Mutating a minibinder against a Spirosoma DUF4160 protein

The target is a DUF4160 domain-containing protein from an unclassified Spirosoma, possibly one domain of it: MPTYFILSAWRYFARSYDLVYEPCHVHAQKGSRKLCKYWVFADGTIELADSKGLTKRELSTISAVISQEIETIKEAYESYCRQNRIAINYKTRRTIR

The starting design is a 69-residue minibinder: MLSDEEAIAEFRKIMGKYAPYLSGDPKMIRKAAKEFRELAKKNDSPFSKIIKESIDELDKLAAEYEALQ

The predicted pose of the binder on its target:
Amino acid sequence: MPTYFILSAWRYFARSYDLVYEPCHVHAQKGSRKLCKYWVFADGTIELADSKGLTKRELSTISAVISQEIETIKEAYESYCRQNRIAINYKTRRTIR
Amino acid sequence: MLSDEEAIAEFRKIMGKYAPYLSGDPKMIRKAAKEFRELAKKNDSPFSKIIKESIDELDKLAAEYEALQ
């Protein structure tokens, strides 16, 4: 399980079994009750995928941290993929309209 | 022995089968880990590390749900 980093009691990570078939993503977790997931797009922007037990303020803070550290996260993800023989895959934004 | 490409394809099939249950069905999560154990016997390469990590993560996830029952 790749842990990208820990900041202010929040763990920013991905699950190994998710990375085999999902694009690059980041979970942020504090304790057992606060968890969210963000997609990482090829251009380095992010989008909330899911959350549980989090306030809007917490999500805004997490979003800002992920965005600030986005290049660190992308480098860690790509290194993990190369070490483990997984194709590097980023989610692509599409205009629905 | 499966190639990495073949093992990745099997891994994805197992995840597709069990993904709907990973949000709260520990019996199905344990079944997924069992299938990954069998897959790990068929691949001895850098990818097999991910298979083994995934087994550990799935067993821990199942245990978390079992503790809530």

The site centres on a helical stretch of the target bearing Ser16, Tyr17, Val20 and Tyr21. Around it lie Met1, Glu22 and a second patch made of Tyr80, Asn84, Arg85 and Ile86. The binder meets this surface with helices 1 and 3. Every structure and outcome here is computed, and none comes from an assay.

Each mutant is built on the baseline, meaning the best design so far, and compared with it. Mutated residues always belong to the binder.

1. Glu53→Ser shortens a helix 3 side chain that hydrogen-bonds to target Ser16 and Tyr80. Grafting it onto the baseline leaves the predicted grip about the same. Ser53 only grazes target Ser16, while binder Arg12 picks up contact with target Tyr21. The glutamate's bonds appear dispensable, perhaps because water can replace them. The baseline stays.

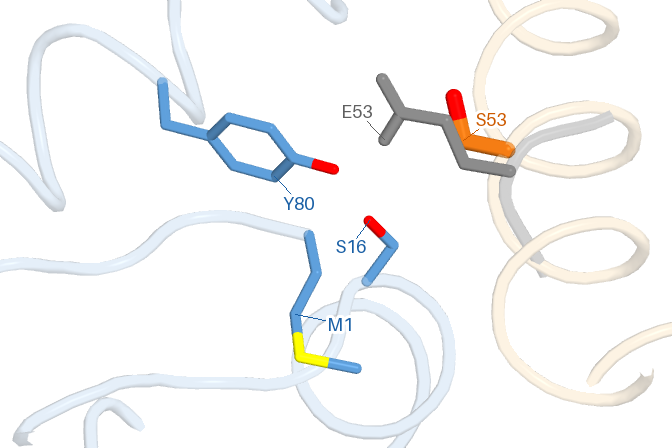
Glu53→Ser beside target Met1, Ser16 and Tyr80, with the old side chain gray, the new one orange and target residues blue. Here and below, any dashes link polar atoms that lie close in one sampled model; the text follows the consensus of the predictions, so the two can differ.

2. Phe47→Leu/Lys49→Arg/Glu57→Arg alters helix 3. Phe47 rests on target Val20, and Lys49 brushes target Asn84. Glu57 lies against target Met1, Ser16 and Tyr17, hydrogen-bonding to the backbone of the first two and to the Ser16 side chain. This mutant is predicted to engage the target less tightly than the baseline, and it has no reliable docked structure. Reversing the charge at 57 is a plausible cause, but the mutations cannot be judged separately. None is kept.

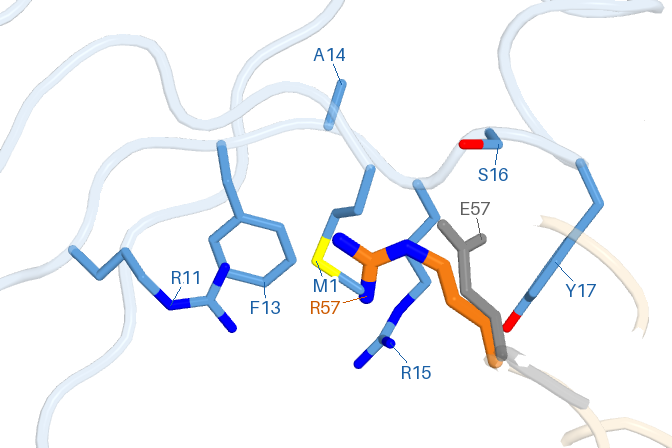
Glu57→Arg, laid onto the baseline pose, near target Met1, Arg15, Ser16 and Tyr17.

3. Phe47→Ser/Glu53→Tyr/Glu57→Val replaces the ring on target Val20 and both glutamates that bond to target Ser16. Predicted engagement is reduced, and the binder cannot be placed with confidence. Giving up nonpolar cover and hydrogen bonds together may be too much, though each mutation's share is unknown. The mutant is dropped.

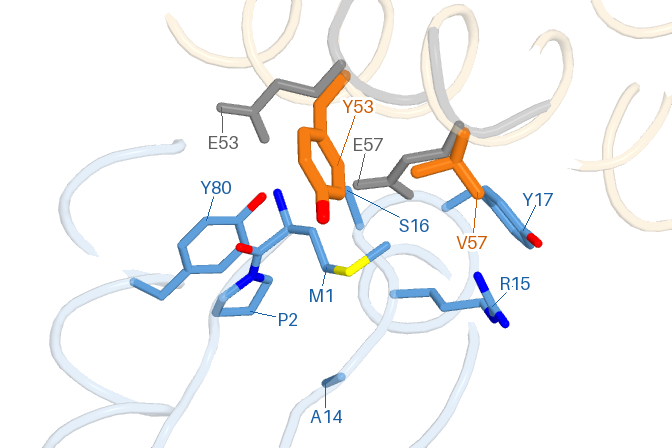
Glu57→Val and Glu53→Tyr, overlaid on the baseline pose, with target Met1, Ser16, Tyr17 and Tyr80.

4. Glu57→Tyr changes only the carboxylate-bearing residue that bonds to target Met1 and Ser16. The computed outcome is a loss of binding, with no dependable pose. A carboxylate can accept hydrogen bonds on both oxygens, and a bulky ring with a single hydroxyl probably cannot reproduce that arrangement. Glu57 stays.

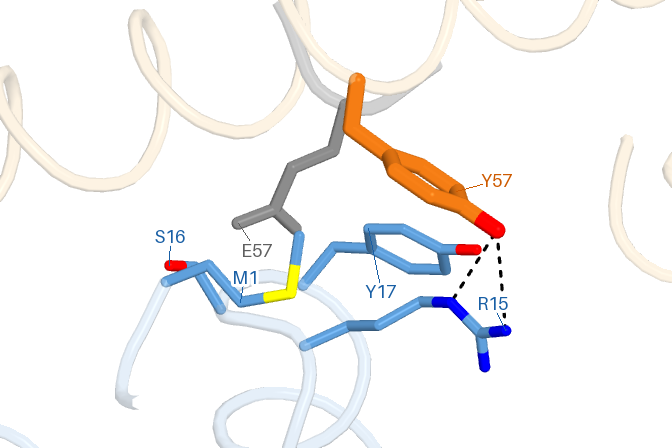
Glu57→Tyr next to target Met1, Arg15, Ser16 and Tyr17.

5. Glu57→Lys puts a flexible, positive side chain in the same spot by target Met1, Ser16 and Tyr17. The prediction has the binder holding less tightly, again without a settled position. Lysine donates hydrogen bonds but cannot accept them, so this result and the tyrosine one both suggest a need for glutamate's acceptor group. The baseline is unchanged.

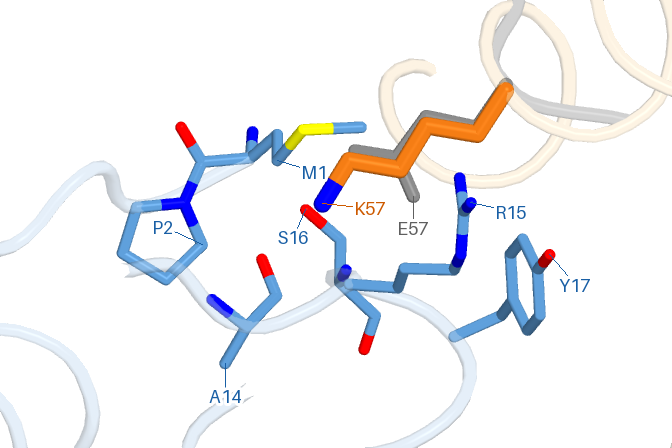
Glu57→Lys, set on the baseline pose, near target Met1, Arg15, Ser16 and Tyr17.

6. Pro46→Ala sits at the start of helix 3, where proline lightly touches target Gln83, Asn84 and Arg85. Adding it leaves the modelled grip essentially unchanged. Ala46 lies against target Arg85, and binder Arg12 gains contact with target Tyr21. Either small side chain seems to suit this edge of the interface. Pro46 is retained.

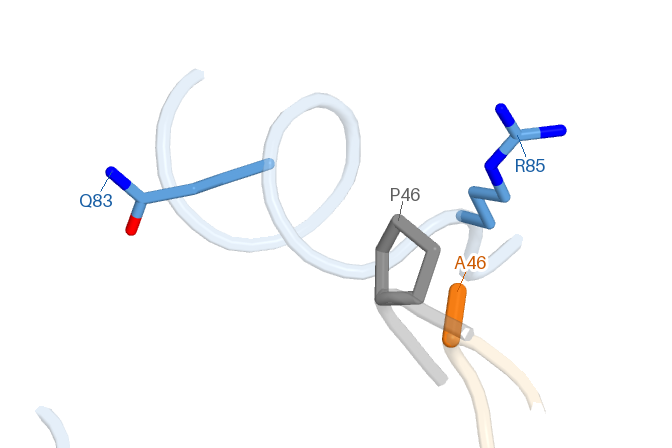
Pro46→Ala with target Gln83 and Arg85.

7. Glu53→Arg/Ser54→Thr/Glu57→Gln changes both helix 3 glutamates, which bond to target Ser16, and a serine that touches target Tyr17 and hydrogen-bonds to its backbone. The mutant is expected to bind less tightly than the baseline, and its placement is uncertain. Thr and Gln are conservative substitutions, yet one adds a branch and the other removes a charge. Either could matter, as could the arginine. All are discarded.

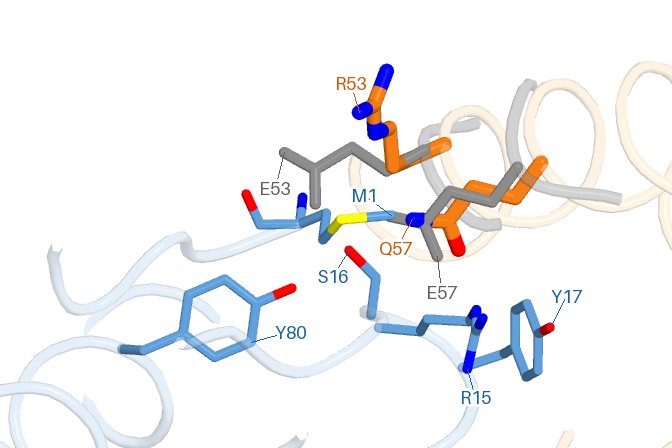
Glu57→Gln and Glu53→Arg near target Met1, Ser16, Tyr17 and Tyr80.

8. Ile50→Asn makes a helix 3 residue polar where it packs against target Val20, Tyr80, Asn84 and Ile86. Predicted engagement is greatly improved. Asn50 hydrogen-bonds to target Tyr80 and the backbone of target Ser16, and its own backbone bonds to target Asn84. It still touches target Asn84 and Ile86. Elsewhere, binder Asp4, Arg12 and Phe47 gain packing on target Arg85, Tyr21 and Ile86, respectively. The likely lesson is that a nonpolar-looking pocket can hold polar groups that isoleucine covers without satisfying, whereas an amide both donates and accepts. This mutant becomes the baseline.

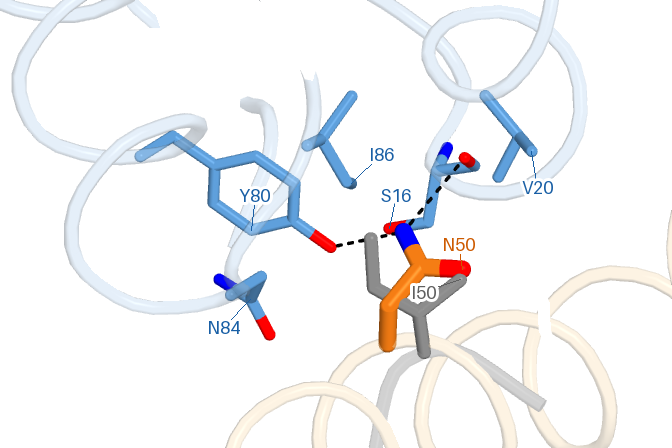
Ile50→Asn among target Ser16, Val20, Tyr80, Asn84 and Ile86.

9. Arg12→Gln affects a helix 1 residue that, in the current baseline, leans on target Tyr21. The computed outcome is a gain in binding. Gln12 hydrogen-bonds to the backbone of target Val20, a contact arginine made in the starting design. The shorter, neutral side chain may hold that bond more readily. It is carried forward.

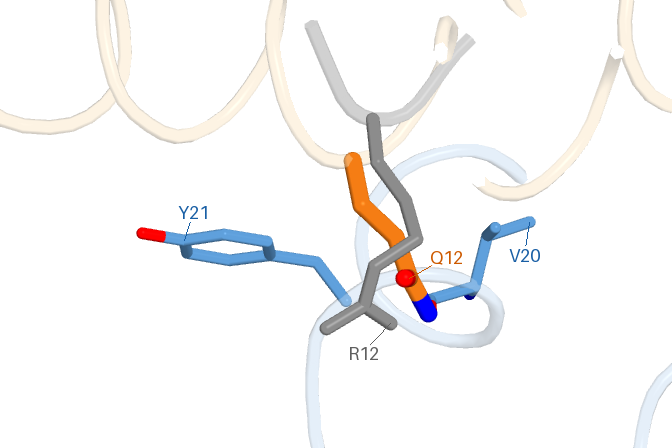
Arg12→Gln beside target Val20 and Tyr21.

10. Ala19→Tyr enlarges a helix 1 residue that only just reaches target Tyr21. The binder is predicted to hold the target more tightly. Tyr19 packs against target Tyr21 and Glu22 and hydrogen-bonds to Glu22. It appears to fill unused space at the rim, with the ring supplying surface and the hydroxyl suiting the acidic neighbour. It joins the baseline.

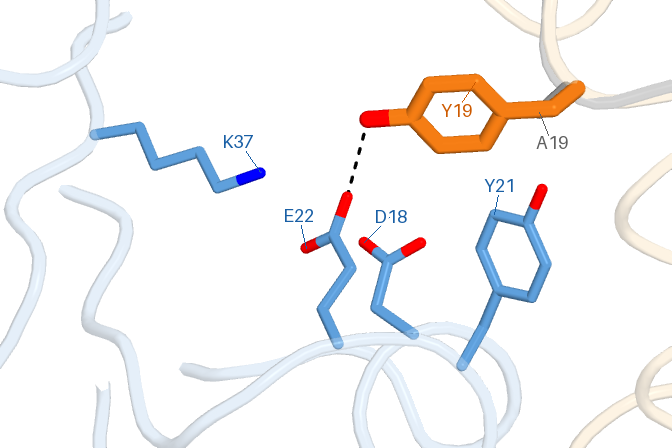
Ala19→Tyr with target Asp18, Tyr21, Glu22 and Lys37.

11. Ala63→Lys adds a charge late in helix 3, where alanine has no lasting contact with the target. The predicted grip is much as before. The lysine makes no lasting contact either, which fits the lack of effect. The baseline keeps Ala63.

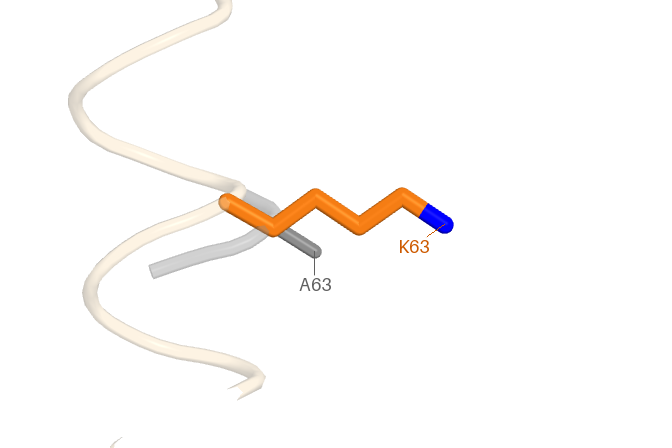
Ala63→Lys, with no target residue near enough to draw.

12. Asp44→Ser removes a charge from the loop before helix 3, also without steady target contact. The mutant binds about as tightly as the baseline in the model. Ser44 likewise stays clear of the target, so the site seems indifferent to this swap. It is not adopted.

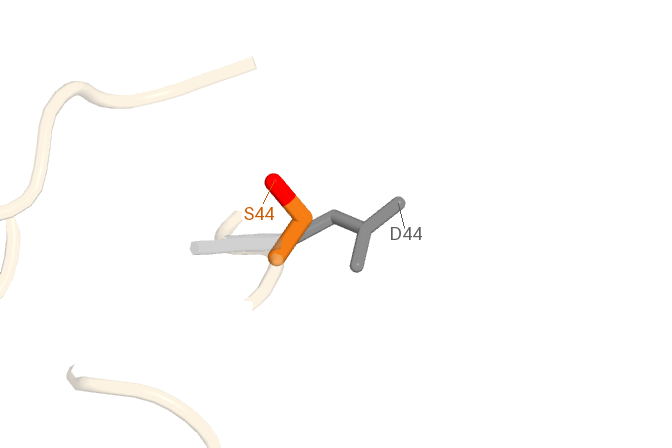
Asp44→Ser, with no target residue within drawing range.

13. Ser54→Leu replaces the small helix 3 residue that sits against target Tyr17 and bonds to its backbone. Predicted engagement falls sharply, and no trustworthy complex emerges. Leucine has no hydroxyl and probably crowds a close approach. The earlier threonine mutant is consistent with limited room here, although it carried other mutations. Ser54 stays.

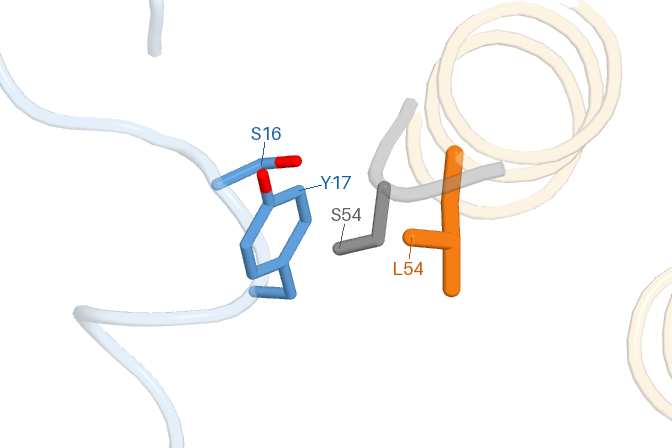
Ser54→Leu next to target Ser16 and Tyr17.

14. Leu58→Asn puts an amide in place of a helix 3 side chain that packs on target Tyr17. The computed outcome is a large loss of binding, with the binder's position unresolved. The tyrosine ring probably needs nonpolar cover, so the chemistry that suits position 50 does not transfer here. The mutant is set aside.

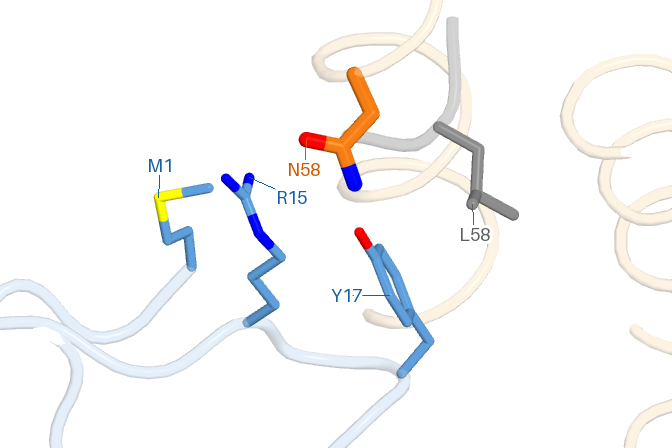
Leu58→Asn, laid onto the baseline pose, near target Met1, Arg15 and Tyr17.

15. Glu57→Trp brings the largest side chain to the glutamate's hydrogen-bonding site at target Met1 and Ser16. The binder is predicted to hold far less tightly and finds no convincing pose. Like tyrosine and lysine, tryptophan lacks the carboxylate, which points to those bonds mattering more than added surface. Glu57 is kept.

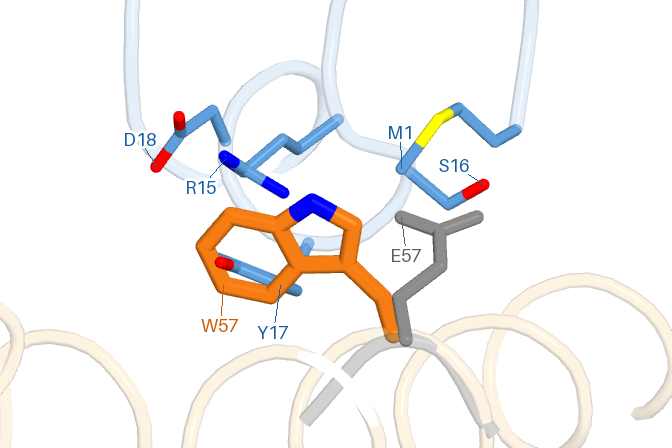
Glu57→Trp, overlaid on the baseline pose, with target Met1, Arg15, Ser16, Tyr17 and Asp18.

16. Leu58→Ala trims the side chain on target Tyr17 to a methyl group. This greatly loosens the predicted grip and leaves the docking uncertain. Alanine is nonpolar and favors helices, so together with the asparagine result it suggests that the position needs hydrophobic bulk, whether to cover the target's ring or to support the binder's own fold. Leu58 remains.

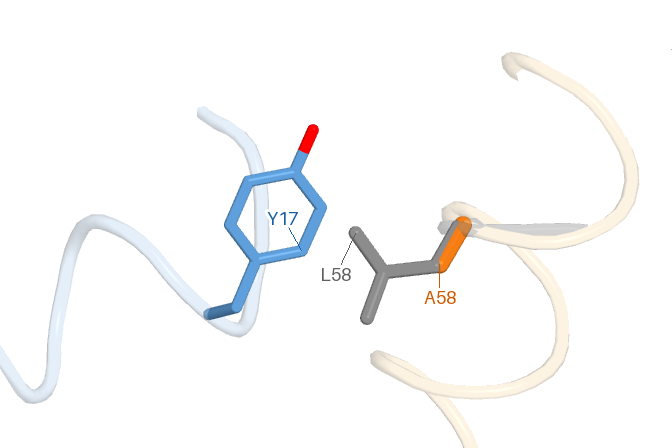
Leu58→Ala, set on the baseline pose, beside target Tyr17.

17. Ile8→Phe enlarges a helix 1 residue that skims target Val20 and Arg85. The mutant is expected to engage less tightly than the baseline. Phe8 makes no steady target contact. Binder Gln12 shifts its packing from target Val20 to Tyr21, binder Asp4 stops packing on target Arg85, and binder Glu57 loses its bond to the backbone of target Met1. The ring may nudge the whole binder out of register. Ile8 is retained.

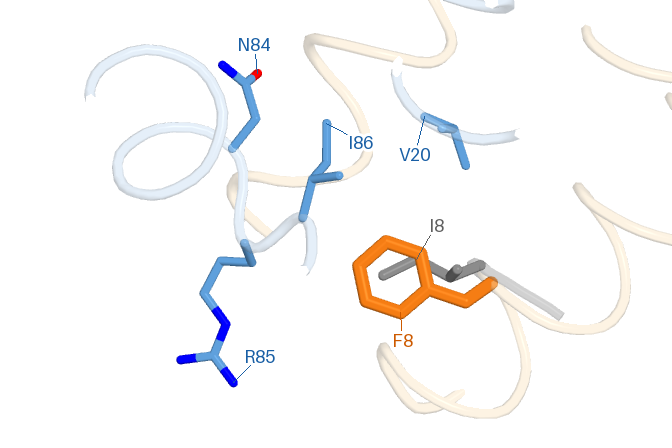
Ile8→Phe near target Val20, Asn84, Arg85 and Ile86.

18. Pro20→Lys/Ser45→Gly/Ala63→Lys changes helix 1, the loop before helix 3, and helix 3 itself, all at positions without steady target contact. Predicted engagement is improved. The new residues make no steady contact either, so contacts do not explain the gain. Ala63→Lys alone made no real difference, and the effect cannot be assigned to any one mutation. All are carried forward.

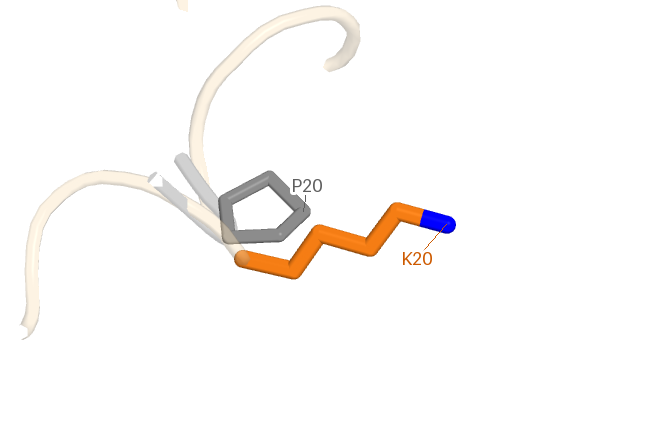
Pro20→Lys, with no target residue close enough to show.

The best design carries Arg12→Gln/Ala19→Tyr/Pro20→Lys/Ser45→Gly/Ile50→Asn/Ala63→Lys. It has a confidently modelled interface and is predicted to bind far better than the starting design.

Its sequence is: MLSDEEAIAEFQKIMGKYYKYLSGDPKMIRKAAKEFRELAKKNDGPFSKNIKESIDELDKLAKEYEALQ

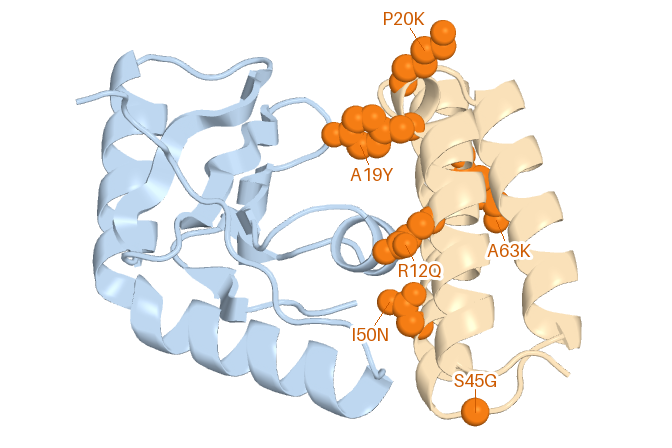
The final complex, with the target pale blue, the binder pale orange and side chains that differ from the start as orange spheres.

The predictions favor a binder that surrounds target Tyr17 and Val20 with nonpolar side chains and satisfies the polar groups beside them. Binder Phe11, Met15, Leu22, Phe47 and Leu58 supply the cover, although only Leu58 is tested alone. On helix 3, the preferred residues are an asparagine at 50 to bridge target Ser16 and Tyr80, a small serine at 54 for the backbone of target Tyr17, and a glutamate at 57 for target Met1 and Ser16. On helix 1, they are a glutamine at 12 for the backbone of target Val20 and a tyrosine at 19 for target Tyr21 and Glu22. Binder Asp4 keeps its salt bridge to target Arg85.

The predictions argue against aromatic or positive residues at binder position 57, leucine at 54, a small or polar residue at 58, and phenylalanine at 8. Positions 44, 46, 53 and 63 tolerate the single substitutions tried, and changes away from the interface can help in ways the contacts do not reveal.